A tryptophan sits on a helix of the target, an NYN domain-containing protein from Candidatus Saccharibacteria, with its broad indole ring facing a nanobody. The effects on binding described here, like the structures, are all computed rather than measured.

Target sequence: MNLREAKTYIYIDVSNIRHACLWSCGFVLDFIKLYNYLKEKYPNVQEIRYYEGISSSDSKKMEHFRFLSEKVGYKICSLSRKSYIEPPKYEKYRCANCGSLNNIKVLSKNVKLKSNIDVYLTSDLLECVARSKDPINIIILSCDGDYAEAIKATLRLSPDSCVTVLATPVTEINNCLSVRLKQLSRELDRSNYKLSNINNIRDYVAQSFEGGKNKLKK

Starting nanobody: QVQLQESGGGLVQAGGSLRLSCAASGIDISDAHLAWYRQTPGKQRERIAIIEKNGIALYVDSVKGRFTISRDDAKNTMYLQMNSLIPEDTAVYYCNLLYFSEYEELAFWGRGTQVTVSS

The two are predicted to dock like this:
């Protein structure tokens, strides 16, 4: 099998990889530079899919998605984010009057926005694999270990295909890379699974340093 | 306009001490995480310490016990106290400010300050 002629499909878990580059490696990922790098790096790129949740009222983000689709070339794959309230936390205290140990409910006022991006991405990935008659190259940009089962399922369905996970490396401070993705390197053949370090390409994909600042508005 | 300016670098003998400062302007550091990086020629810039907005400090093993990161939010300034310096600490040291919100993630960098530790 000649993977240089195989079709390549690229799946980006945007919030995950953007956060990981910043938190673990200290750089802001430039999605225009990233698109150009991925198109040049991998053979026969069919799609570069951009997975990110969005609130329905966020007109600036909707406009940014339109730019990424129309001017850059991403296939935008978005879901509406759902709000939820974090469960209450309990702290112990000792009553000043009687000395008894009591729990006090500490209400969380943090509203978290959540979307099922990983389920959406995984569903699209497995559909692509099921429709493919020939071995394919699959590139996943994420540090999230929840993709480990999807990767194994992909390779059961298409044993001659190759899955590359492009993620941040293990770091001493603020590590984002899941041990489950690292463990797959021990379980799977190198011809079918590769774990690649996005920090090695930071010079090609990071936002430029401008006047002592670096901004990302996504 | 956000700017980060490092100061306090220079030449020092092995076993000596330096204190680096990073003064921020154009942004309030109280809501941000702050880090020090260093870079030697031919290597990638590495994070050596971070102090989170909640005050928790983390260090890489190579500097733990010798270096102390701190922040003074009232002066909008971060510090790195470097004790027991060794020649391997020779590098350009960079200040880094990280801001996370629901809608944006920002990183700002200083220009760097040279630290040279002679044997």
């Amino acid at each position: 099998m000649n993977l240089r002629e195989a079709k390549t499909y690229i799946y980006i878990d945007v919030s995950n990889i953007r956060h990981a580059c910043l938190w673990s490696c200290g750089f802001v990922l430039d999605f225009i530079k990233l698109y150009n790098y991925l198109k040049e790096k991998y053979p026969n790129v069919q799609e570069i899919r951009y997975y990110e949740g969005i609130s329905s009222s966020d007109s600036k983000k909707m406009e940014h998605f339109r730019f990424l689709s129309e001017k850059v070339g991403y296939k935008i794959c978005s879901l509406s984010r759902k709000s939820y309230i974090e469960p209450p936390k309990y702290e112990k205290y000792r009553c000043a009057n009687c000395g008894s140990l009591n729990n006090i409910k500490v209400l969380s006022k943090n509203v978290k926005l959540k979307s099922n991006i990983d389920v959406y991405l995984t569903s699209d990935l497995l559909e692509c694999v099921a429709r493919s008659k020939d071995p394919i190259n699959i590139i996943i940009l994420s540090c999230d270990g929840d993709y480990a089962e999807a990767i194994k399922a992909t390779l059961r369905l298409s044993p001659d295909s190759c899955v590359t996970v492009l993620a941040t490396p293990v770091t001493e401070i603020n590590n984002c890379l899941s041990v489950r993705l690292k463990q797959l390197s021990r379980e799977l053949d190198r011809s079918n699974y590769k774990l690649s370090n996005i920090n090695n390409i930071r010079d090609y994909v990071a936002q430029s340093f401008e006047g002592g600042k670096n901004k990302l508005k996504k | 306009q956000v700017q980060l300016q490092e100061s306090g670098g220079g030449l020092v003998q092995a076993g000596g001490s330096l204190r680096l400062s990073c003064a921020a302007s154009g942004i309030d550091i109280s809501d941000a995480h702050l880090a020090w990086y260093r870079q030697t020629p031919g290597k990638q810039r590495e994070r050596i310490a971070i102090i989170e907005k909640n005050g928790i400090a983390l260090y890489v093993d190579s500097v733990k016990g010798r270096f102390t990161i701190s922040r003074d939010d009232a002066k909008n300034t971060m510090y790195l106290q470097m004790n027991s310096l060794i020649p391997e600490d020779t590098a350009v040291y960079y200040c880094n400010l990280l801001y996370f919100s629901e809608y944006e993630e920002l990183a700002f960098w200083g220009r760097g300050t040279q630290v040279t530790v002679s044997s």

Numbering runs sequentially along each chain, not by an antibody scheme. The tryptophan is the target's Trp23, with His19 and Leu22 on the same helix and loops carrying Gly26, Ile173 and Asn174 close by. Every replacement is made in the nanobody and judged against the baseline, the best design so far.

What does p.His33Thr do in CDR1? Predicted affinity falls sharply. His33 rests against the target's Trp23, whereas the threonine variant cannot be placed reliably on the target. A short, branched side chain probably cannot replace the flat face that histidine offers the indole.

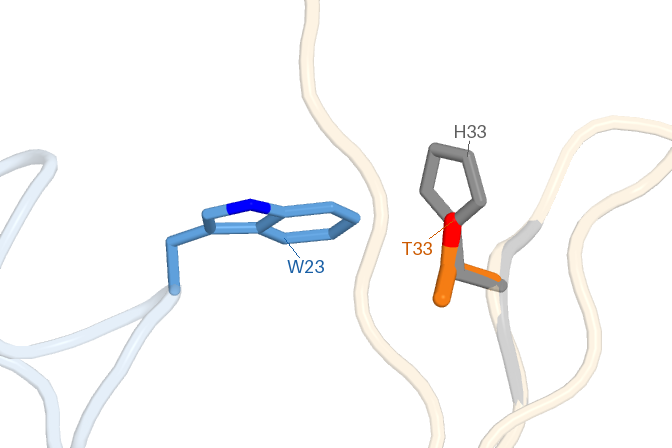
The p.His33Thr variant overlaid on the earlier pose near Trp23, with the old side chain gray, the new one orange and target residues blue. Each close-up shows one of several predicted models, with close polar atoms joined by dashes; the description keeps to bonds found in a majority of the models.

How does p.Glu52Asp/p.Phe100Leu, spanning CDR2 and CDR3, fare? The modelled interaction gets much weaker. Glu52 only grazes the target's Trp23 and Asn174, while Phe100 covers its His19, Leu22 and Trp23. Both side chains shrink and the binding geometry becomes uncertain, but neither replacement can be blamed individually.

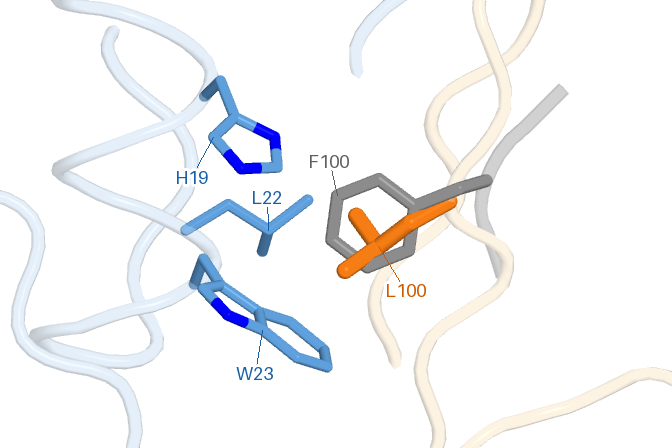
The p.Phe100Leu replacement overlaid on the earlier pose, with target His19, Leu22 and Trp23.

What follows from p.Ala57Ile in CDR2? Predicted affinity holds about level, so the baseline stays. Neither side chain keeps contact with the target, which may explain why the added bulk matters little. Elsewhere, the nanobody's Gln44 gains a hydrogen bond to target Asn200, with no evident benefit.

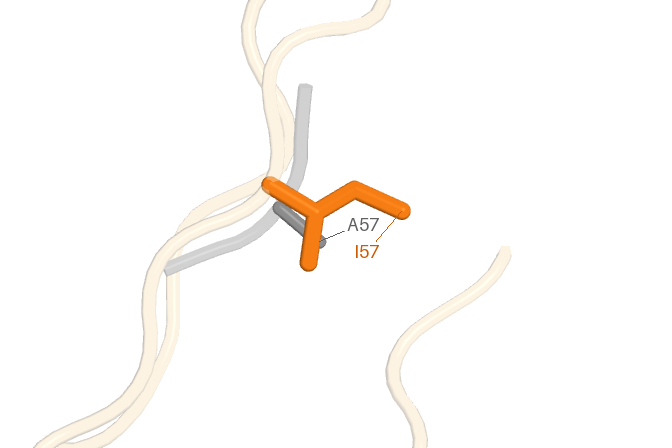
The p.Ala57Ile replacement, with no target residue near enough to draw.

What about p.Ile50Asp, also in CDR2? The modelled interaction gets weaker. Ile50 lies against the target's Trp23, and with aspartate the complex has no dependable arrangement. A carboxylate probably pays too much for shedding water beside a largely nonpolar ring.

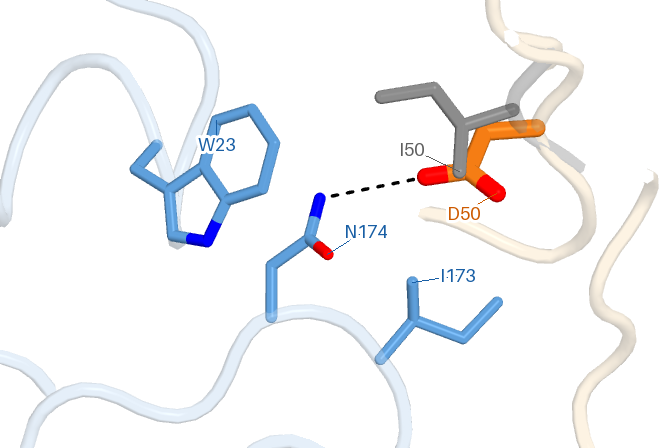
The p.Ile50Asp replacement with target Trp23, Ile173 and Asn174.

Where does p.Ile50Pro/p.Leu98Arg, in CDR2 and CDR3, lead? It brings a steep fall in predicted affinity. Ile50 and Leu98 meet the target's Trp23 and Leu22 respectively, and the variant finds no convincing fit. Proline may distort the backbone, and arginine brings charge to a greasy patch, but this trial cannot separate the two.

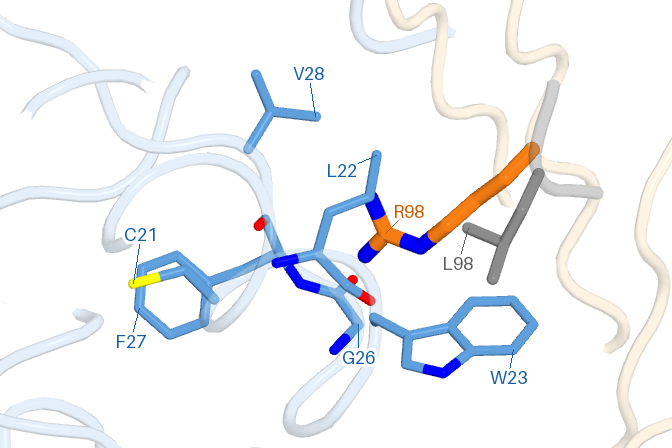
The p.Leu98Arg replacement overlaid on the earlier pose, with target residues including Leu22, Trp23 and Gly26.

What is the effect of p.Glu52Met in CDR2? Predicted affinity drops far below the baseline, and the nanobody's placement becomes unreliable. Glu52 merely brushes the target's Trp23 and Asn174, so its contacts do not explain a loss this large.

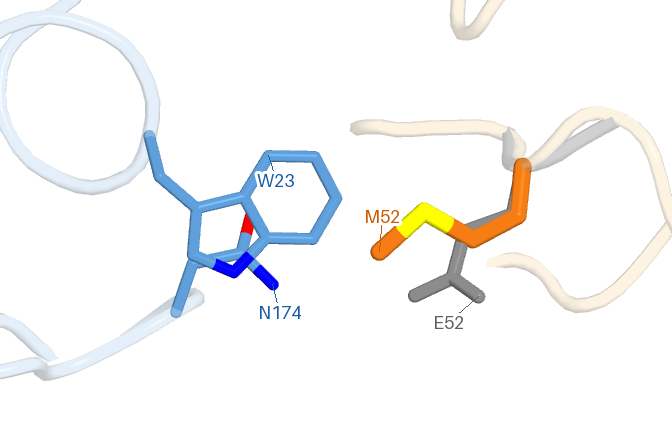
The p.Glu52Met variant overlaid on the earlier pose, with target Trp23 and Asn174.

How does the design respond to p.Asp28Thr in CDR1? The modelled interaction gets stronger, and this variant becomes the baseline. Neither residue has a lasting contact with the target, though the nanobody's Tyr37 gains a hydrogen bond to the backbone of target Cys25. The effect is presumably indirect, perhaps through loop shape or the removal of a negative charge.

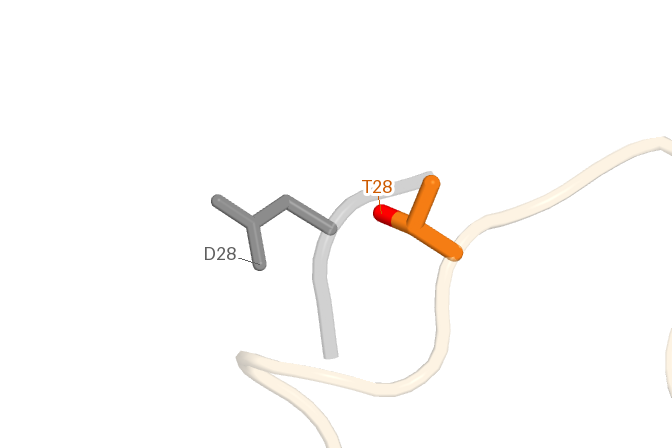
The p.Asp28Thr replacement, with no target residue within drawing range.

What comes of p.Leu58Gln/p.Leu98Ile, in CDR2 and CDR3? Predicted affinity rises, and both replacements are carried forward. Gln58 keeps leucine's contact with target Ile173 and adds a hydrogen bond to target Asn174, while the nanobody's Arg47 loses its own bond to that asparagine. Leu98 touches the target's Leu22 and Gly26, whereas Ile98 meets Leu22 and Trp23. The amide suits a partly polar loop and isoleucine suits the nonpolar helix face, so either or both could be responsible.

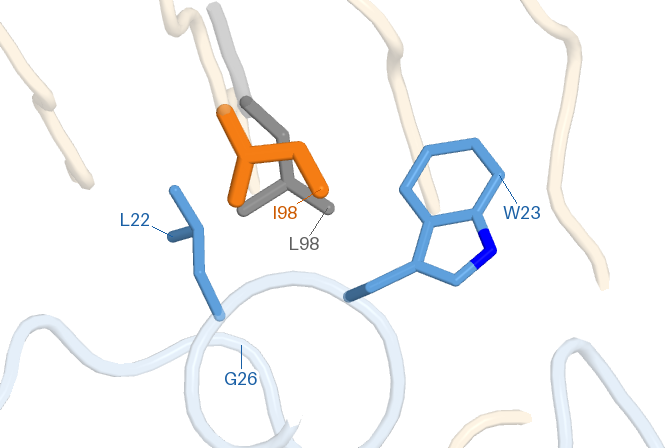
The p.Leu98Ile replacement with target Leu22, Trp23 and Gly26.

What happens with p.Ile98Arg in CDR3? The modelled interaction becomes far weaker. Isoleucine's contacts with the target's Leu22 and Trp23 give way to a poorly defined complex. Here arginine is harmful on its own, probably because it is too long and too polar for this spot.

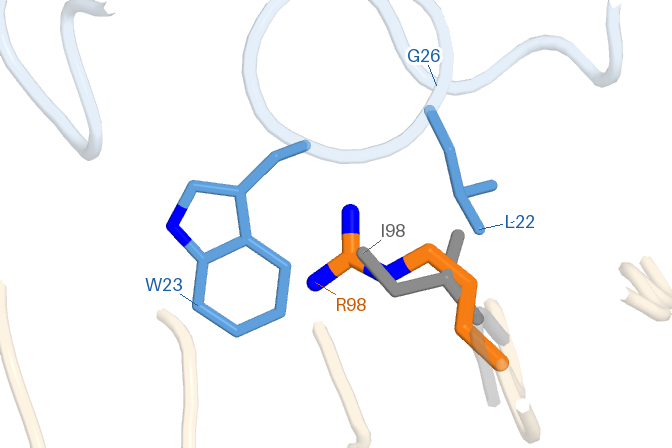
The p.Ile98Arg replacement with target Leu22, Trp23 and Gly26.

How does p.Phe100Glu in CDR3 compare? Predicted affinity is essentially unchanged, and phenylalanine stays. Glutamate gives up the ring's contact with target Trp23 but still touches His19 and Leu22, and it hydrogen-bonds to that histidine. The nanobody's Glu105 also gains contact with target Val28. The new interactions plausibly offset the lost one.

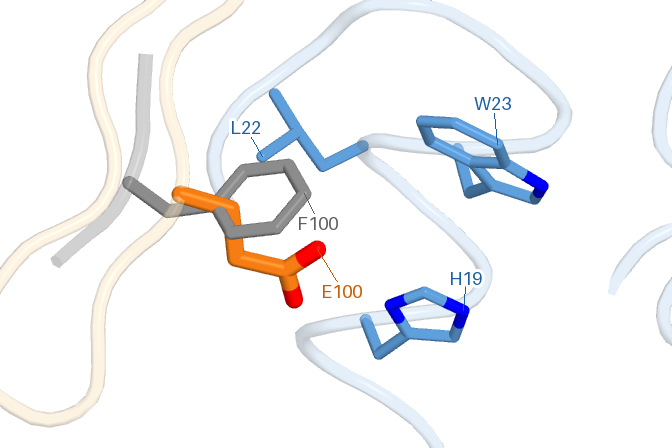
The p.Phe100Glu replacement with target His19, Leu22 and Trp23.

What does p.Leu106Met do further along CDR3? The modelled interaction remains much the same, as the replacement makes little difference, and it is not kept. Both side chains only skim the target's Leu22 and Val28, so trading one nonpolar group for another probably alters little buried surface.

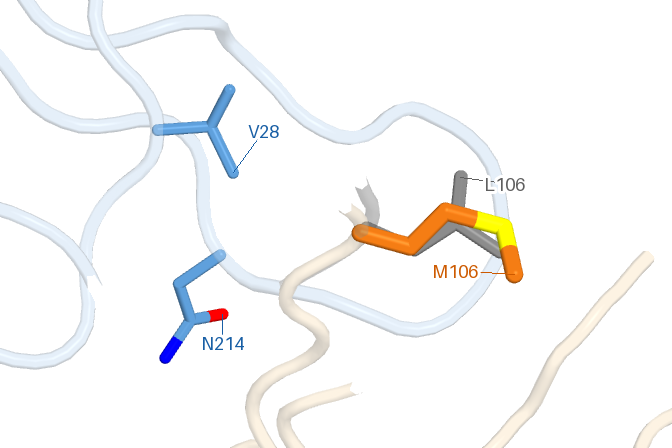
The p.Leu106Met replacement with target Val28 and Asn214.

And p.Phe100Pro/p.Glu104Pro, both in CDR3? A large fall in predicted affinity follows, with no trustworthy arrangement of the complex. Phe100 spans the target's His19, Leu22 and Trp23, while Glu104 has no regular partner on the target. Losing the ring could matter, as could constraining the loop with either proline.

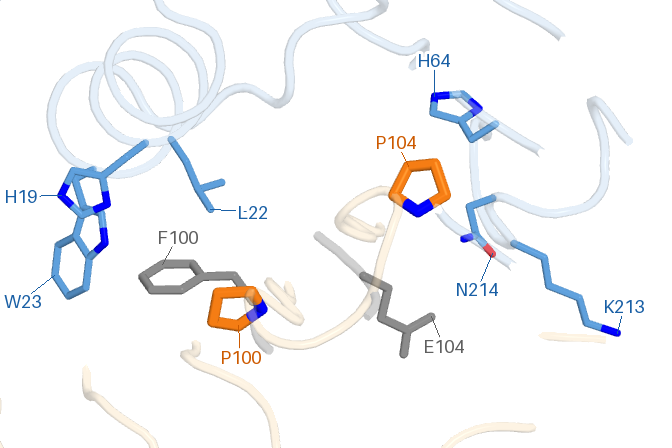
The p.Phe100Pro/p.Glu104Pro replacements with target residues including His19, Leu22 and Trp23.

What results from p.Glu52Pro/p.Gln58Met in CDR2? The modelled interaction is much weaker, and the nanobody's position is left in doubt. In this baseline Glu52 leans on target Trp23, and Gln58 touches target Ile173 and bonds to Asn174. Methionine lacks the amide for that bond and proline may reshape the loop, though their shares of the loss are unknown.

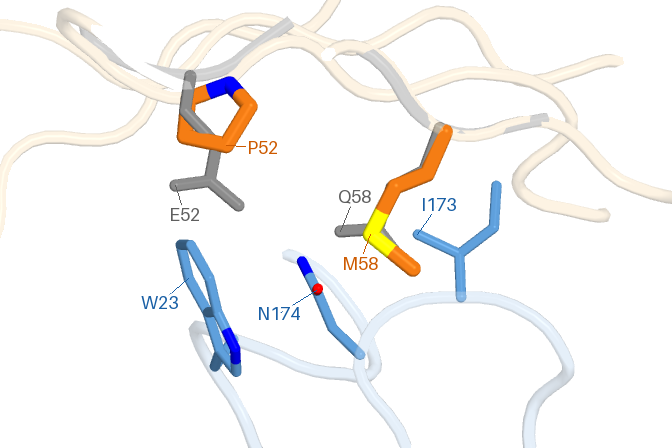
The p.Glu52Pro/p.Gln58Met variant overlaid on the earlier pose, with target Trp23, Ile173 and Asn174.

How does p.Phe100Met fare in CDR3? Predicted affinity rises, making this the new baseline. Methionine touches the same target residues as phenylalanine, His19, Leu22 and Trp23, and the nanobody's Phe108 gains contact with target Phe209. A flexible, nonpolar chain may follow the helix surface more closely than a rigid ring.

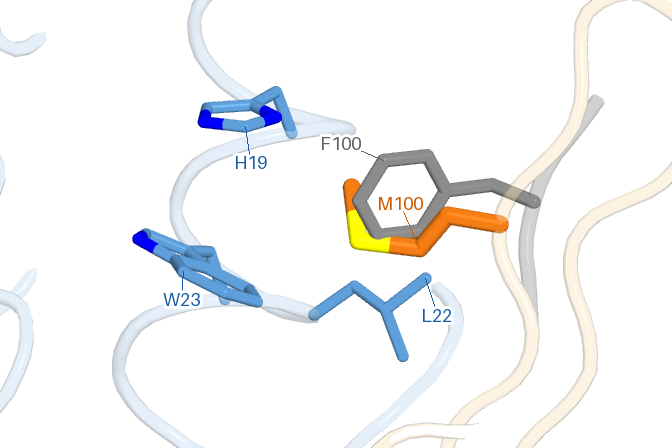
The p.Phe100Met replacement with target His19, Leu22 and Trp23.

What does p.Ile98Tyr bring to CDR3? The modelled interaction weakens greatly. Ile98 now nestles among the target's Leu22, Trp23 and Gly26, whereas the tyrosine variant settles into no clear position. Its ring is probably too large for the space.

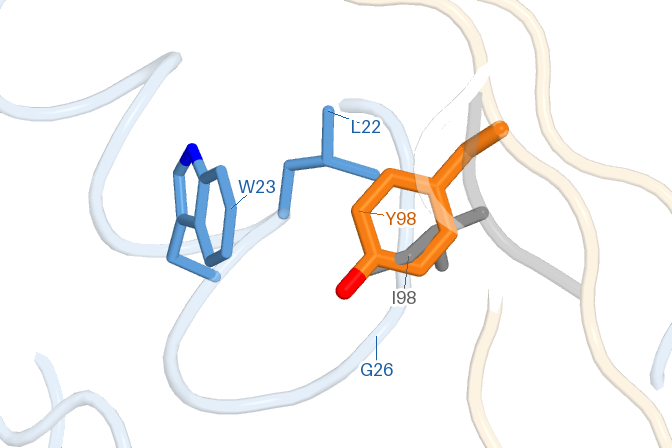
The p.Ile98Tyr replacement with target Leu22, Trp23 and Gly26.

And p.Ile98Val at the same position? Predicted affinity falls a long way. Valine keeps target Leu22 but no longer reaches Trp23 or Gly26. The nanobody also loses Asn96's hydrogen bond to the backbone of target Gly26, Ala107's contact with target Phe27, and Phe108's with target Phe209. Its Arg47 gains a bond to the backbone of target Ile173, which does not compensate. Removing a single carbon seems to loosen much of CDR3.

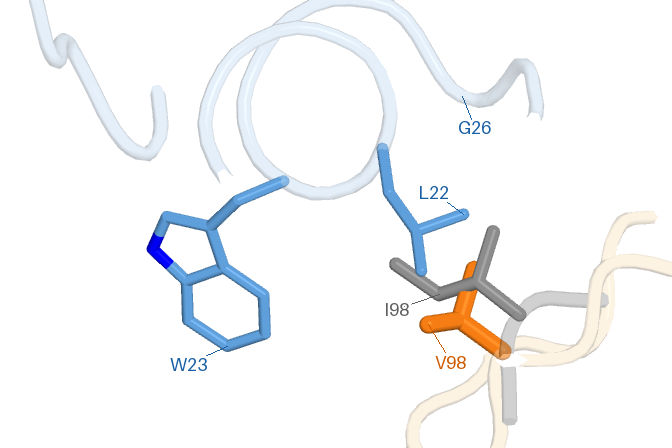
The p.Ile98Val replacement with target Leu22, Trp23 and Gly26.

The best design overall carries p.Asp28Thr/p.Leu58Gln/p.Leu98Ile/p.Phe100Met. Its predicted affinity is far above that of the starting nanobody, though its modelled interface is only moderately certain.

Final nanobody: QVQLQESGGGLVQAGGSLRLSCAASGITISDAHLAWYRQTPGKQRERIAIIEKNGIAQYVDSVKGRFTISRDDAKNTMYLQMNSLIPEDTAVYYCNLIYMSEYEELAFWGRGTQVTVSS

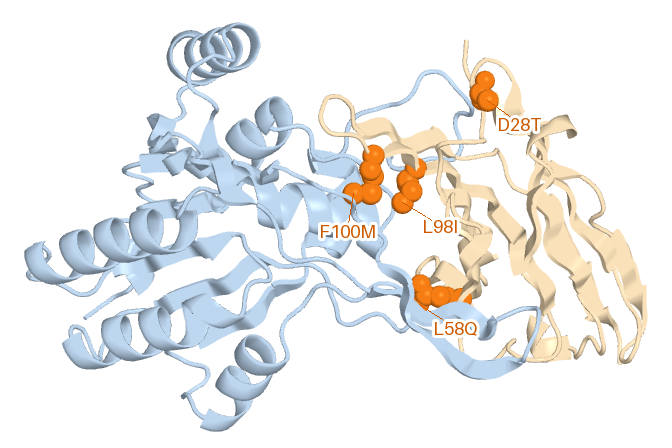
The whole final complex, with the target pale blue, the nanobody pale orange and the changed side chains as orange spheres.

The predictions favor a binder that surrounds the target's Trp23 and Leu22 with closely fitting side chains. Nanobody position 98 needs a medium-sized aliphatic residue, with isoleucine well ahead of valine, tyrosine and arginine. Position 100 does best with methionine, while phenylalanine and glutamate both serve. His33 and Glu52 are worth keeping beside the indole, and position 50, which ends up against target Ile173, prefers isoleucine to aspartate. Gln58 offers a hydrogen bond to target Asn174, although its benefit is seen only together with Ile98. Threonine is favored over aspartate at position 28, away from the contact surface.

Around this core, the nanobody's Arg47 bonds to the backbone of target Trp23 and its Glu105 forms a salt bridge with target Arg18, though neither is tested by replacement. The models argue against charge at positions 50 and 98, and against a larger or smaller residue at 98. They also counsel caution with proline in CDR2 and CDR3, which is tried only in paired replacements but accompanies a large predicted loss each time.